The starting design was a helical, 90-residue minibinder set against a DUF3256 domain-containing protein from Prevotella.

Target sequence: MKKIFLILLVSFSLLPLNAQNMRQIWLEMPDSIVPYLNRSLRTELADYVTMGMKSEVMNALRDTTRIEKLTDDYILVQLSNATKLEIKSLDASTIVMVQTWCGPLAESKLSLFSNNWEAKPLNIDVSPIFVKPDTMSQQRYSELLDMANITMNEFQLSVKDNSLTIKYSVPLLSSTDKKEMQAILRQRKLNWNGTTFK

Starting sequence: GIEEEVEELEELMEEVVEAETNEEYRKALRKFRKAFRKFLKENGAEEAMKFVEETFDVLAKLPADPDGPKEPLLGKLMEVAYLVQRRKQQ

The predicted pose of the binder on its target:
């Protein structure tokens, strides 16, 4: 009786440690990072995923929060209608978090933490890349560059690898200028190198 | 300095107010938007929000697009300034 029970407990505890890794990171996130989504609500969301159910709760601001994806090292959360959160475990010591505010424009905040949620410094070059199309005059290209003195930066993590995609937009443009600006802006893909994204 | 940049923004805003045709309005608005993007980059979100607050009554009455939905220019300016402010918070 006792030996059989002990064998079952050991066997059960060896089941998928990788899924518990991101689950554990999610549950241990300090409440201060998303104050309207406390540990109890985060636990409920994660439990729904484990049960194969639709993962959603009402948060303290009375908006719906959903886990859209949860893997061994990645989570995607729709925090509200206008805000999403991505977290990825990059290595044994580093978590990256991307918070994105979505409206007509999107802007992201990028943060690094240790695996116990202590903030880590991040030095990253997020400068946009511009390329002149062959069909565009140099004068028009220079005009568009002059308009692009500020960009909104939308960050996106990858489920499959440790890359970061940056999508750029220039705010406050006419429809014509926006279309031509989109033709010269390039998104960037940066890769984690153990210290930063390059 | 910043006082001269605020005066430039105010002058360009007045051109938008005084426009008599949609074409004049679009041209004035393009100049104003460019100057506001420059001001926001050079002086930051706090100073840009101060400008918007001080000129609130004017900006609230100006359409963001003379041919489109009747959204105020105010809302578009506050949106971009808010997003820049979010970038700096830790």

Binder helix 2 lay against target Ile150, Pro171 and Leu172, with salt bridges to Asp146 and Asp177. Helix 4 also reached Leu172 and covered target Trp101, Pro104, Leu105, Glu107 and Met152. All structures and outcomes here came from computational prediction rather than laboratory measurement. Each variant was compared with its parent sequence, the best design up to that point.

## Variant 1: positions 34 and 86

The changes p.Lys34Leu and p.Arg86Val replaced a helix 2 lysine salt-bridged to target Asp146 and a helix 4 arginine resting on target Trp101. The predicted loss was large. No reliable binding pose emerged, perhaps because the shorter, uncharged side chains could not replace those interactions.

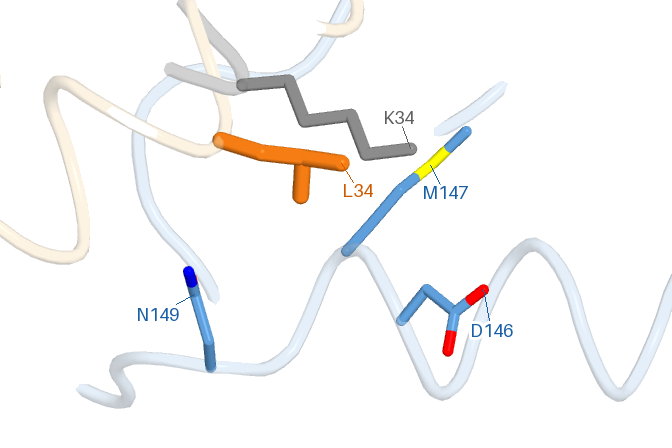
The p.Lys34Leu change near target Asp146, Met147 and Asn149, with the old side chain gray, the new one orange and target residues blue. Only one of the repeated predictions is pictured each time, with dashes for its possible hydrogen bonds; some don't hold up in repeat predictions, and the text doesn't count them.

## Variant 2: positions 67 and 75

Neither p.Asp67Thr, in a loop, nor p.Gly75Leu, in helix 4, replaced a residue in steady contact with the target. The variant greatly underperformed in silico and could not be placed with confidence. Interface contacts did not explain this.

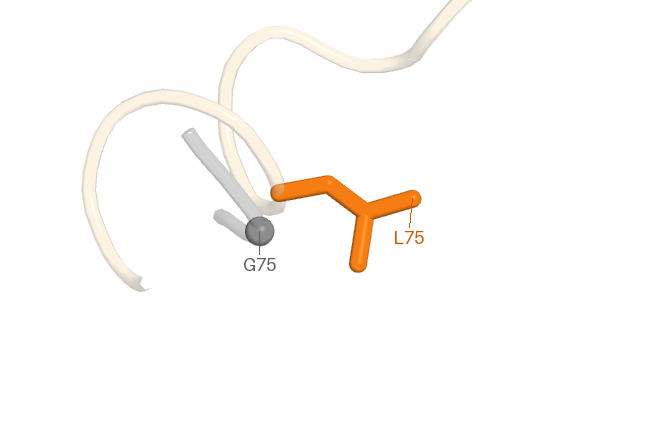
The p.Gly75Leu change, with no target residue near enough to show.

## Variant 3: positions 30 and 90

Here p.Arg30Glu accompanied p.Gln90His. Arg30, in binder helix 2, had paired with target Asp177 while lying near the like-charged Arg140, and the binder's terminal Gln90 had grazed target Lys109. The pair was predicted to impair binding severely. The pose became uncertain, and repulsion from Asp177 may have outweighed any attraction to Arg140.

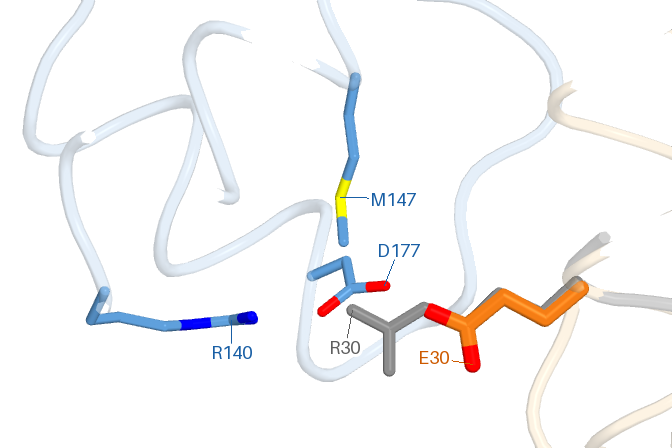
The p.Arg30Glu change beside target Arg140, Met147 and Asp177.

## Variant 4: positions 76 and 79

Helix 4 received p.Lys76Ser and p.Glu79Trp. The lysine had brushed target Pro104 and Leu172, and the glutamate had leaned on Pro104. This variant far outperformed the starting design in silico and became the parent sequence.

Binder Trp79 spread across target Trp101, Cys102, Gly103 and Pro104 and hydrogen-bonded to the Leu105 backbone, while Ser76 only skimmed target Leu172. Elsewhere, binder Asp67 gained a backbone hydrogen bond with target Ser175, and binder Arg87 lost its packing against target Glu107. The broad indole ring plausibly suited this surface, though neither change was tested alone.

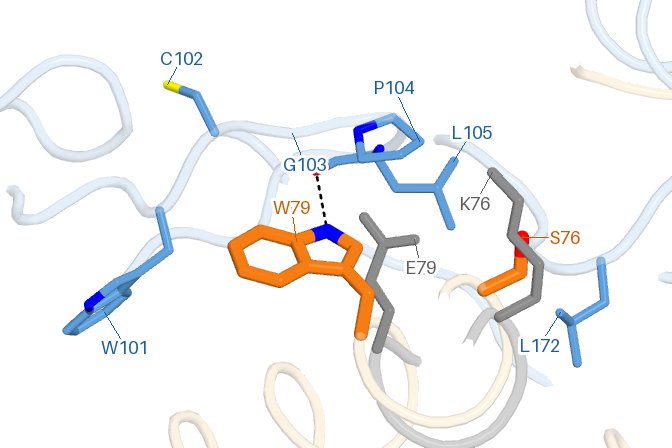
The p.Glu79Trp and p.Lys76Ser changes with target Trp101 through Leu105 and Leu172.

## Variant 5: positions 13 and 86

The change p.Met13Leu altered a helix 1 residue with no lasting target contact, and p.Arg86Phe replaced the arginine on target Trp101. A large predicted loss followed, with no dependable pose. An aromatic ring may have been a poor substitute for arginine's flexible reach and charge.

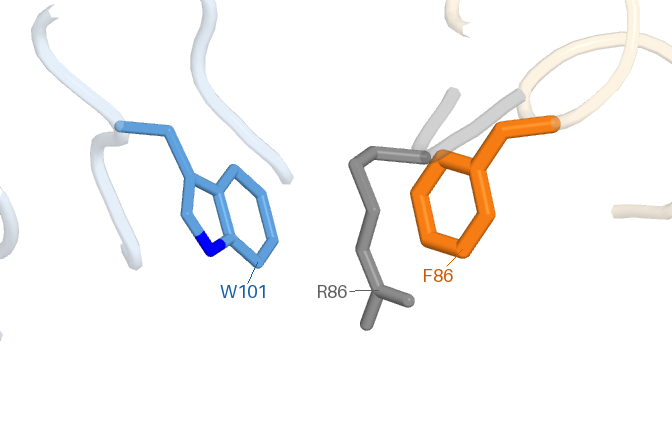
The p.Arg86Phe change next to target Trp101.

## Variant 6: positions 45 and 83

This variant combined p.Ala45Gly, off the interface in helix 3, with p.Leu83Val in helix 4, where leucine had nestled among target Leu105, Ala106, Glu107 and Met152. It underperformed badly in silico, and its placement was unresolved. Valine may have underfilled the site, or glycine may have loosened helix 3.

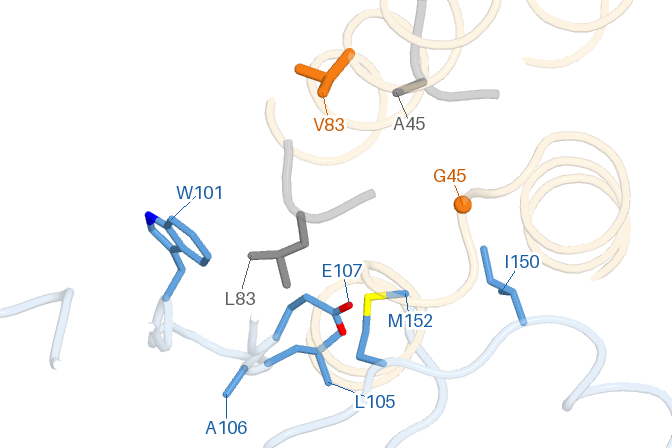
The p.Leu83Val and p.Ala45Gly changes laid onto the parent's pose, with target Leu105, Ala106, Glu107 and Met152.

## Variant 7: positions 37 and 84

Next came p.Arg37Lys in helix 2 and p.Val84Met in helix 4. The arginine had hydrogen-bonded to the backbones of target Met147, Pro171 and Leu172 and lain against Ile150, Pro171 and Leu172. The valine had scarcely reached target Ile150 and Met152. The predicted gain was large, and both changes entered the parent sequence.

Binder Lys37 kept those contacts except the Leu172 hydrogen bond, and Met84 settled on target Met152. In the binder's loop, Gly68 gained a backbone hydrogen bond with target Ser175, and Pro69 met target Ser174. Binder Arg30 reached target Met147, although binder Lys41 and Trp79 stopped packing against target Asn149 and Trp101, respectively. Methionine's length may have filled a gap while lysine preserved the backbone anchoring, but their contributions could not be separated.

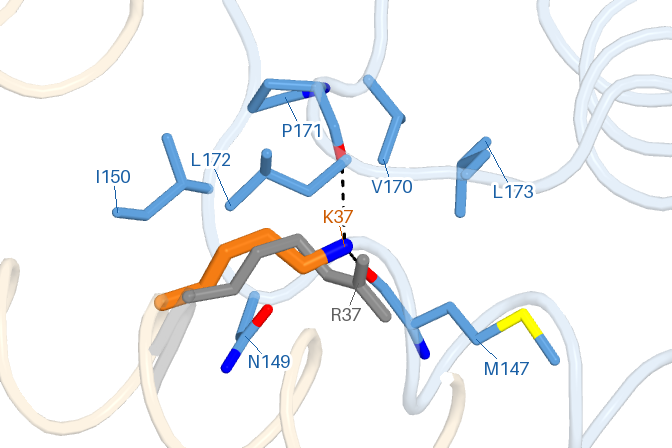
The p.Arg37Lys change among target Met147, Ile150, Pro171 and Leu172.

## Variant 8: positions 77 and 87

In helix 4, p.Leu77Tyr replaced a leucine on target Leu172, and p.Arg87Asn replaced an arginine that formed a salt bridge with target Glu107 and a hydrogen bond to the Thr151 backbone. Together they were predicted to impair binding greatly.

Binder Tyr77 still touched target Leu172, and Asn87 hydrogen-bonded to target Glu107 and touched Lys109. The arginine's salt bridge and backbone bond were gone, as was the bridge from binder Arg30 to target Asp177. These losses probably outweighed new packing elsewhere.

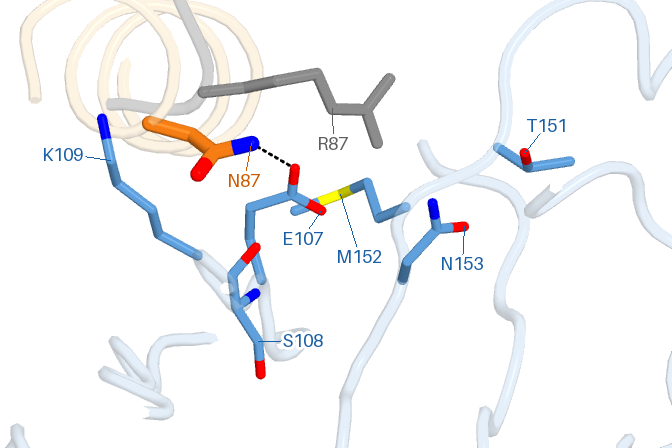
The p.Arg87Asn change near target Glu107, Lys109 and Thr151.

## Variant 9: positions 73 and 87

The change p.Leu73Lys, at a helix 4 site without steady target contact, came with p.Arg87Lys, at the arginine holding target Glu107 and Thr151. The result was a large predicted loss and no trustworthy pose. Charge alone may not have replaced arginine's hydrogen bonding, or losing the leucine may have disturbed the fold.

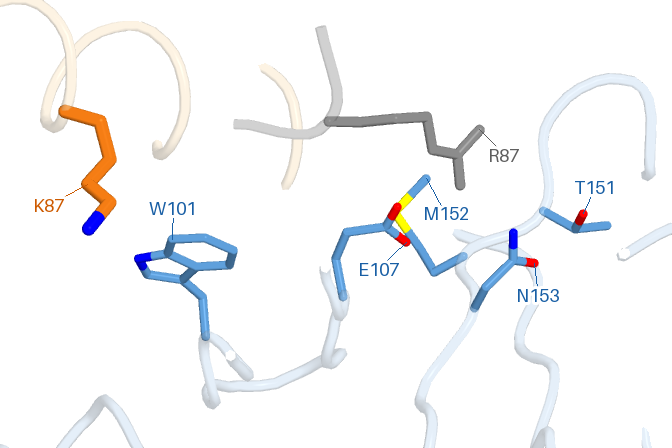
The p.Arg87Lys change laid onto the parent's pose, near target Glu107 and Thr151.

## Variant 10: positions 67 and 68

The loop changes p.Asp67Asn and p.Gly68Asn affected residues whose backbones both hydrogen-bonded to that of target Ser175. In silico, the variant underperformed by a wide margin. No clear pose was found, possibly because the loop's shape depended on aspartate or on glycine's flexibility.

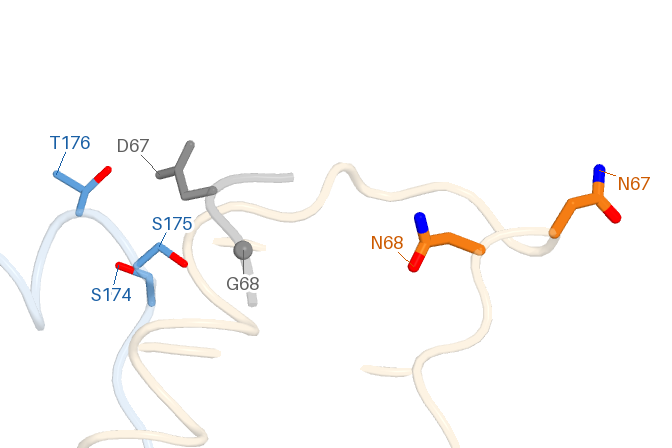
The p.Gly68Asn and p.Asp67Asn changes laid onto the parent's pose, beside target Ser174, Ser175 and Thr176.

## Variant 11: positions 80 and 86

With p.Val80Leu and p.Arg86Asp, helix 4 exchanged a valine touching target Pro171 and Leu172 and the arginine on target Trp101. This was predicted to impair binding. Binder Leu80 added contact with target Met152, but Asp86 had no steady partner. Binder Tyr82 also left target Trp101, and Trp79 lost its hydrogen bond to target Leu105, suggesting that the cost arose around this patch.

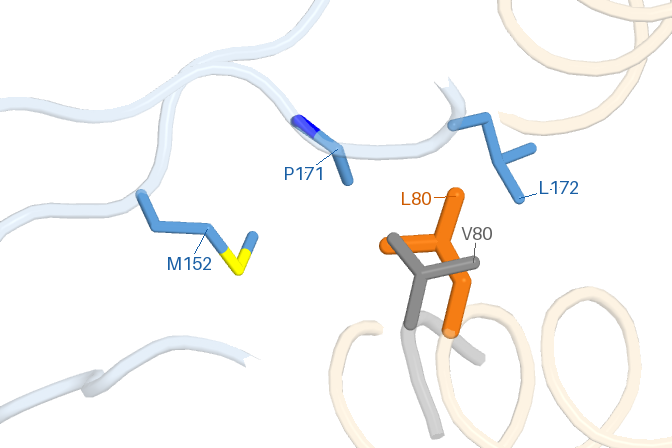
The p.Val80Leu change against target Met152, Pro171 and Leu172.

## Variant 12: positions 79 and 89

Here p.Trp79Gln replaced the ring lying over target Cys102 through Pro104, and p.Gln89Arg replaced a tail residue lightly touching target Lys109. The predicted loss was substantial. Binder Gln79 kept the hydrogen bond to target Leu105 and packed nearby, whereas Arg89 made no lasting contact and the binder's loop released target Ser174 and Ser175. Tryptophan's bulk may therefore have mattered beyond its hydrogen bond.

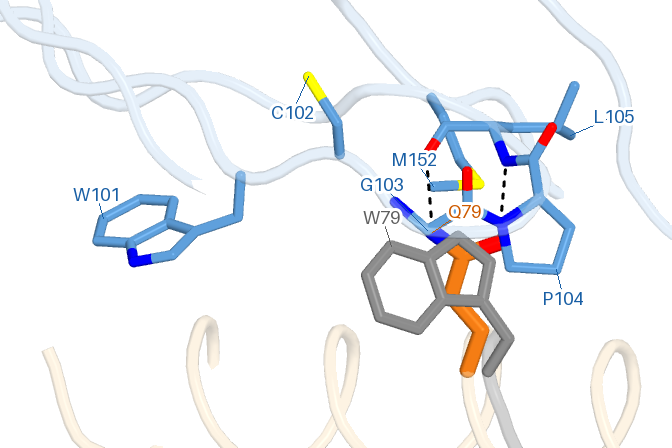
The p.Trp79Gln change with target Trp101 through Leu105 and Met152.

## Variant 13: positions 37 and 41

Helix 2 took p.Lys37Asn and p.Lys41Leu. Both lysines had hydrogen-bonded to the target backbone, the first at Met147 and Pro171 and the second at Asn149. The variant heavily underperformed the parent sequence in silico. Both replacements touched target Ile150 but made none of those bonds, probably because asparagine was too short and leucine's side chain had no donor.

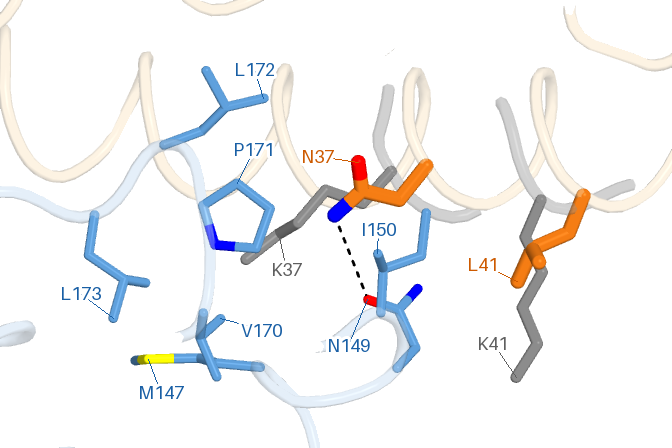
The p.Lys37Asn and p.Lys41Leu changes near target Met147, Asn149, Ile150 and Pro171.

## Variant 14: positions 37 and 82

The changes p.Lys37Trp and p.Tyr82Val replaced the lysine bonded to target Met147 and Pro171 and a helix 4 tyrosine resting on target Trp101. They brought a large predicted loss, leaving the pose undetermined. Tryptophan may have crowded the lysine's site, while valine may have fallen short of Trp101.

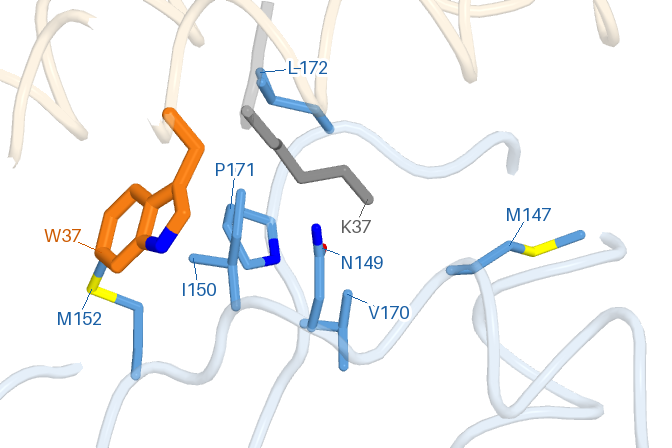
The p.Lys37Trp change among target Met147, Ile150, Pro171 and Leu172.

## Variant 15: positions 30 and 87

The pair p.Arg30Asn and p.Arg87Met replaced salt-bridging arginines, the first paired with target Glu143 and Asp177 and the second with target Glu107. It was predicted to impair binding sharply. No convincing pose remained, consistent with a need for positive charge opposite these acidic residues.

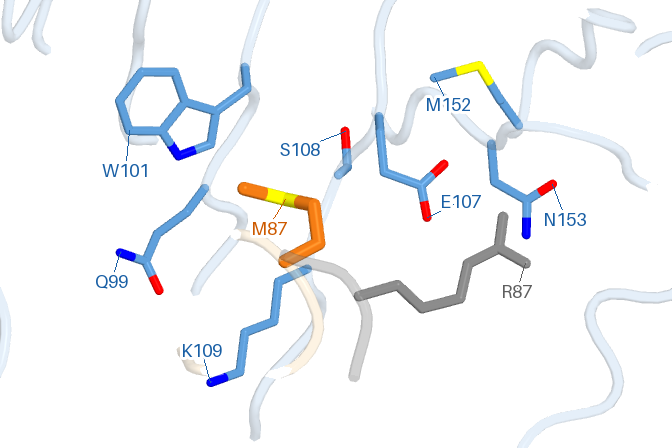
The p.Arg87Met change near target Trp101, Glu107 and Lys109.

## The resulting design and the target's preferences

The best design overall was variant 7, which carried p.Arg37Lys, p.Lys76Ser, p.Glu79Trp and p.Val84Met. It far outperformed the start in silico, with a confidently predicted interface.

Final sequence: GIEEEVEELEELMEEVVEAETNEEYRKALRKFRKAFKKFLKENGAEEAMKFVEETFDVLAKLPADPDGPKEPLLGSLMWVAYLMQRRKQQ

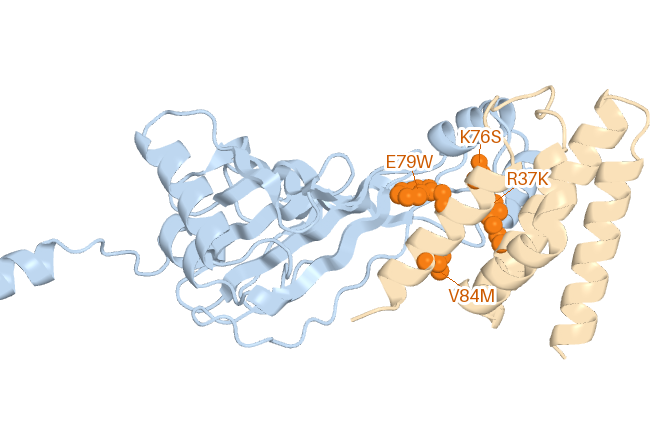
The whole final complex, with the target pale blue, the binder pale orange and side chains differing from the start as orange spheres.

Because changes came in pairs, preferences at single positions remained inferences. The predictions favored nonpolar cover for target Ile150, Met152, Pro171 and Leu172, supplied by binder Phe36, Leu40, Leu77, Val80, Leu83 and Met84. They also favored a broad aromatic side chain at binder position 79, over target Cys102 through Pro104, with binder Tyr82 and Arg86 against target Trp101.

Around that packing, long, positively charged side chains fared best: lysines at binder positions 37 and 41 to reach the target backbone, and arginines at 30 and 87 to meet its acidic residues. The predictions also favored keeping the binder's Asp67, Gly68 and Pro69 loop beside target Ser174 and Ser175. They argued against removing or reversing those positive charges, shrinking positions 79 or 83, placing a short or bulky residue at 37, and assuming that sites outside the interface were free to change.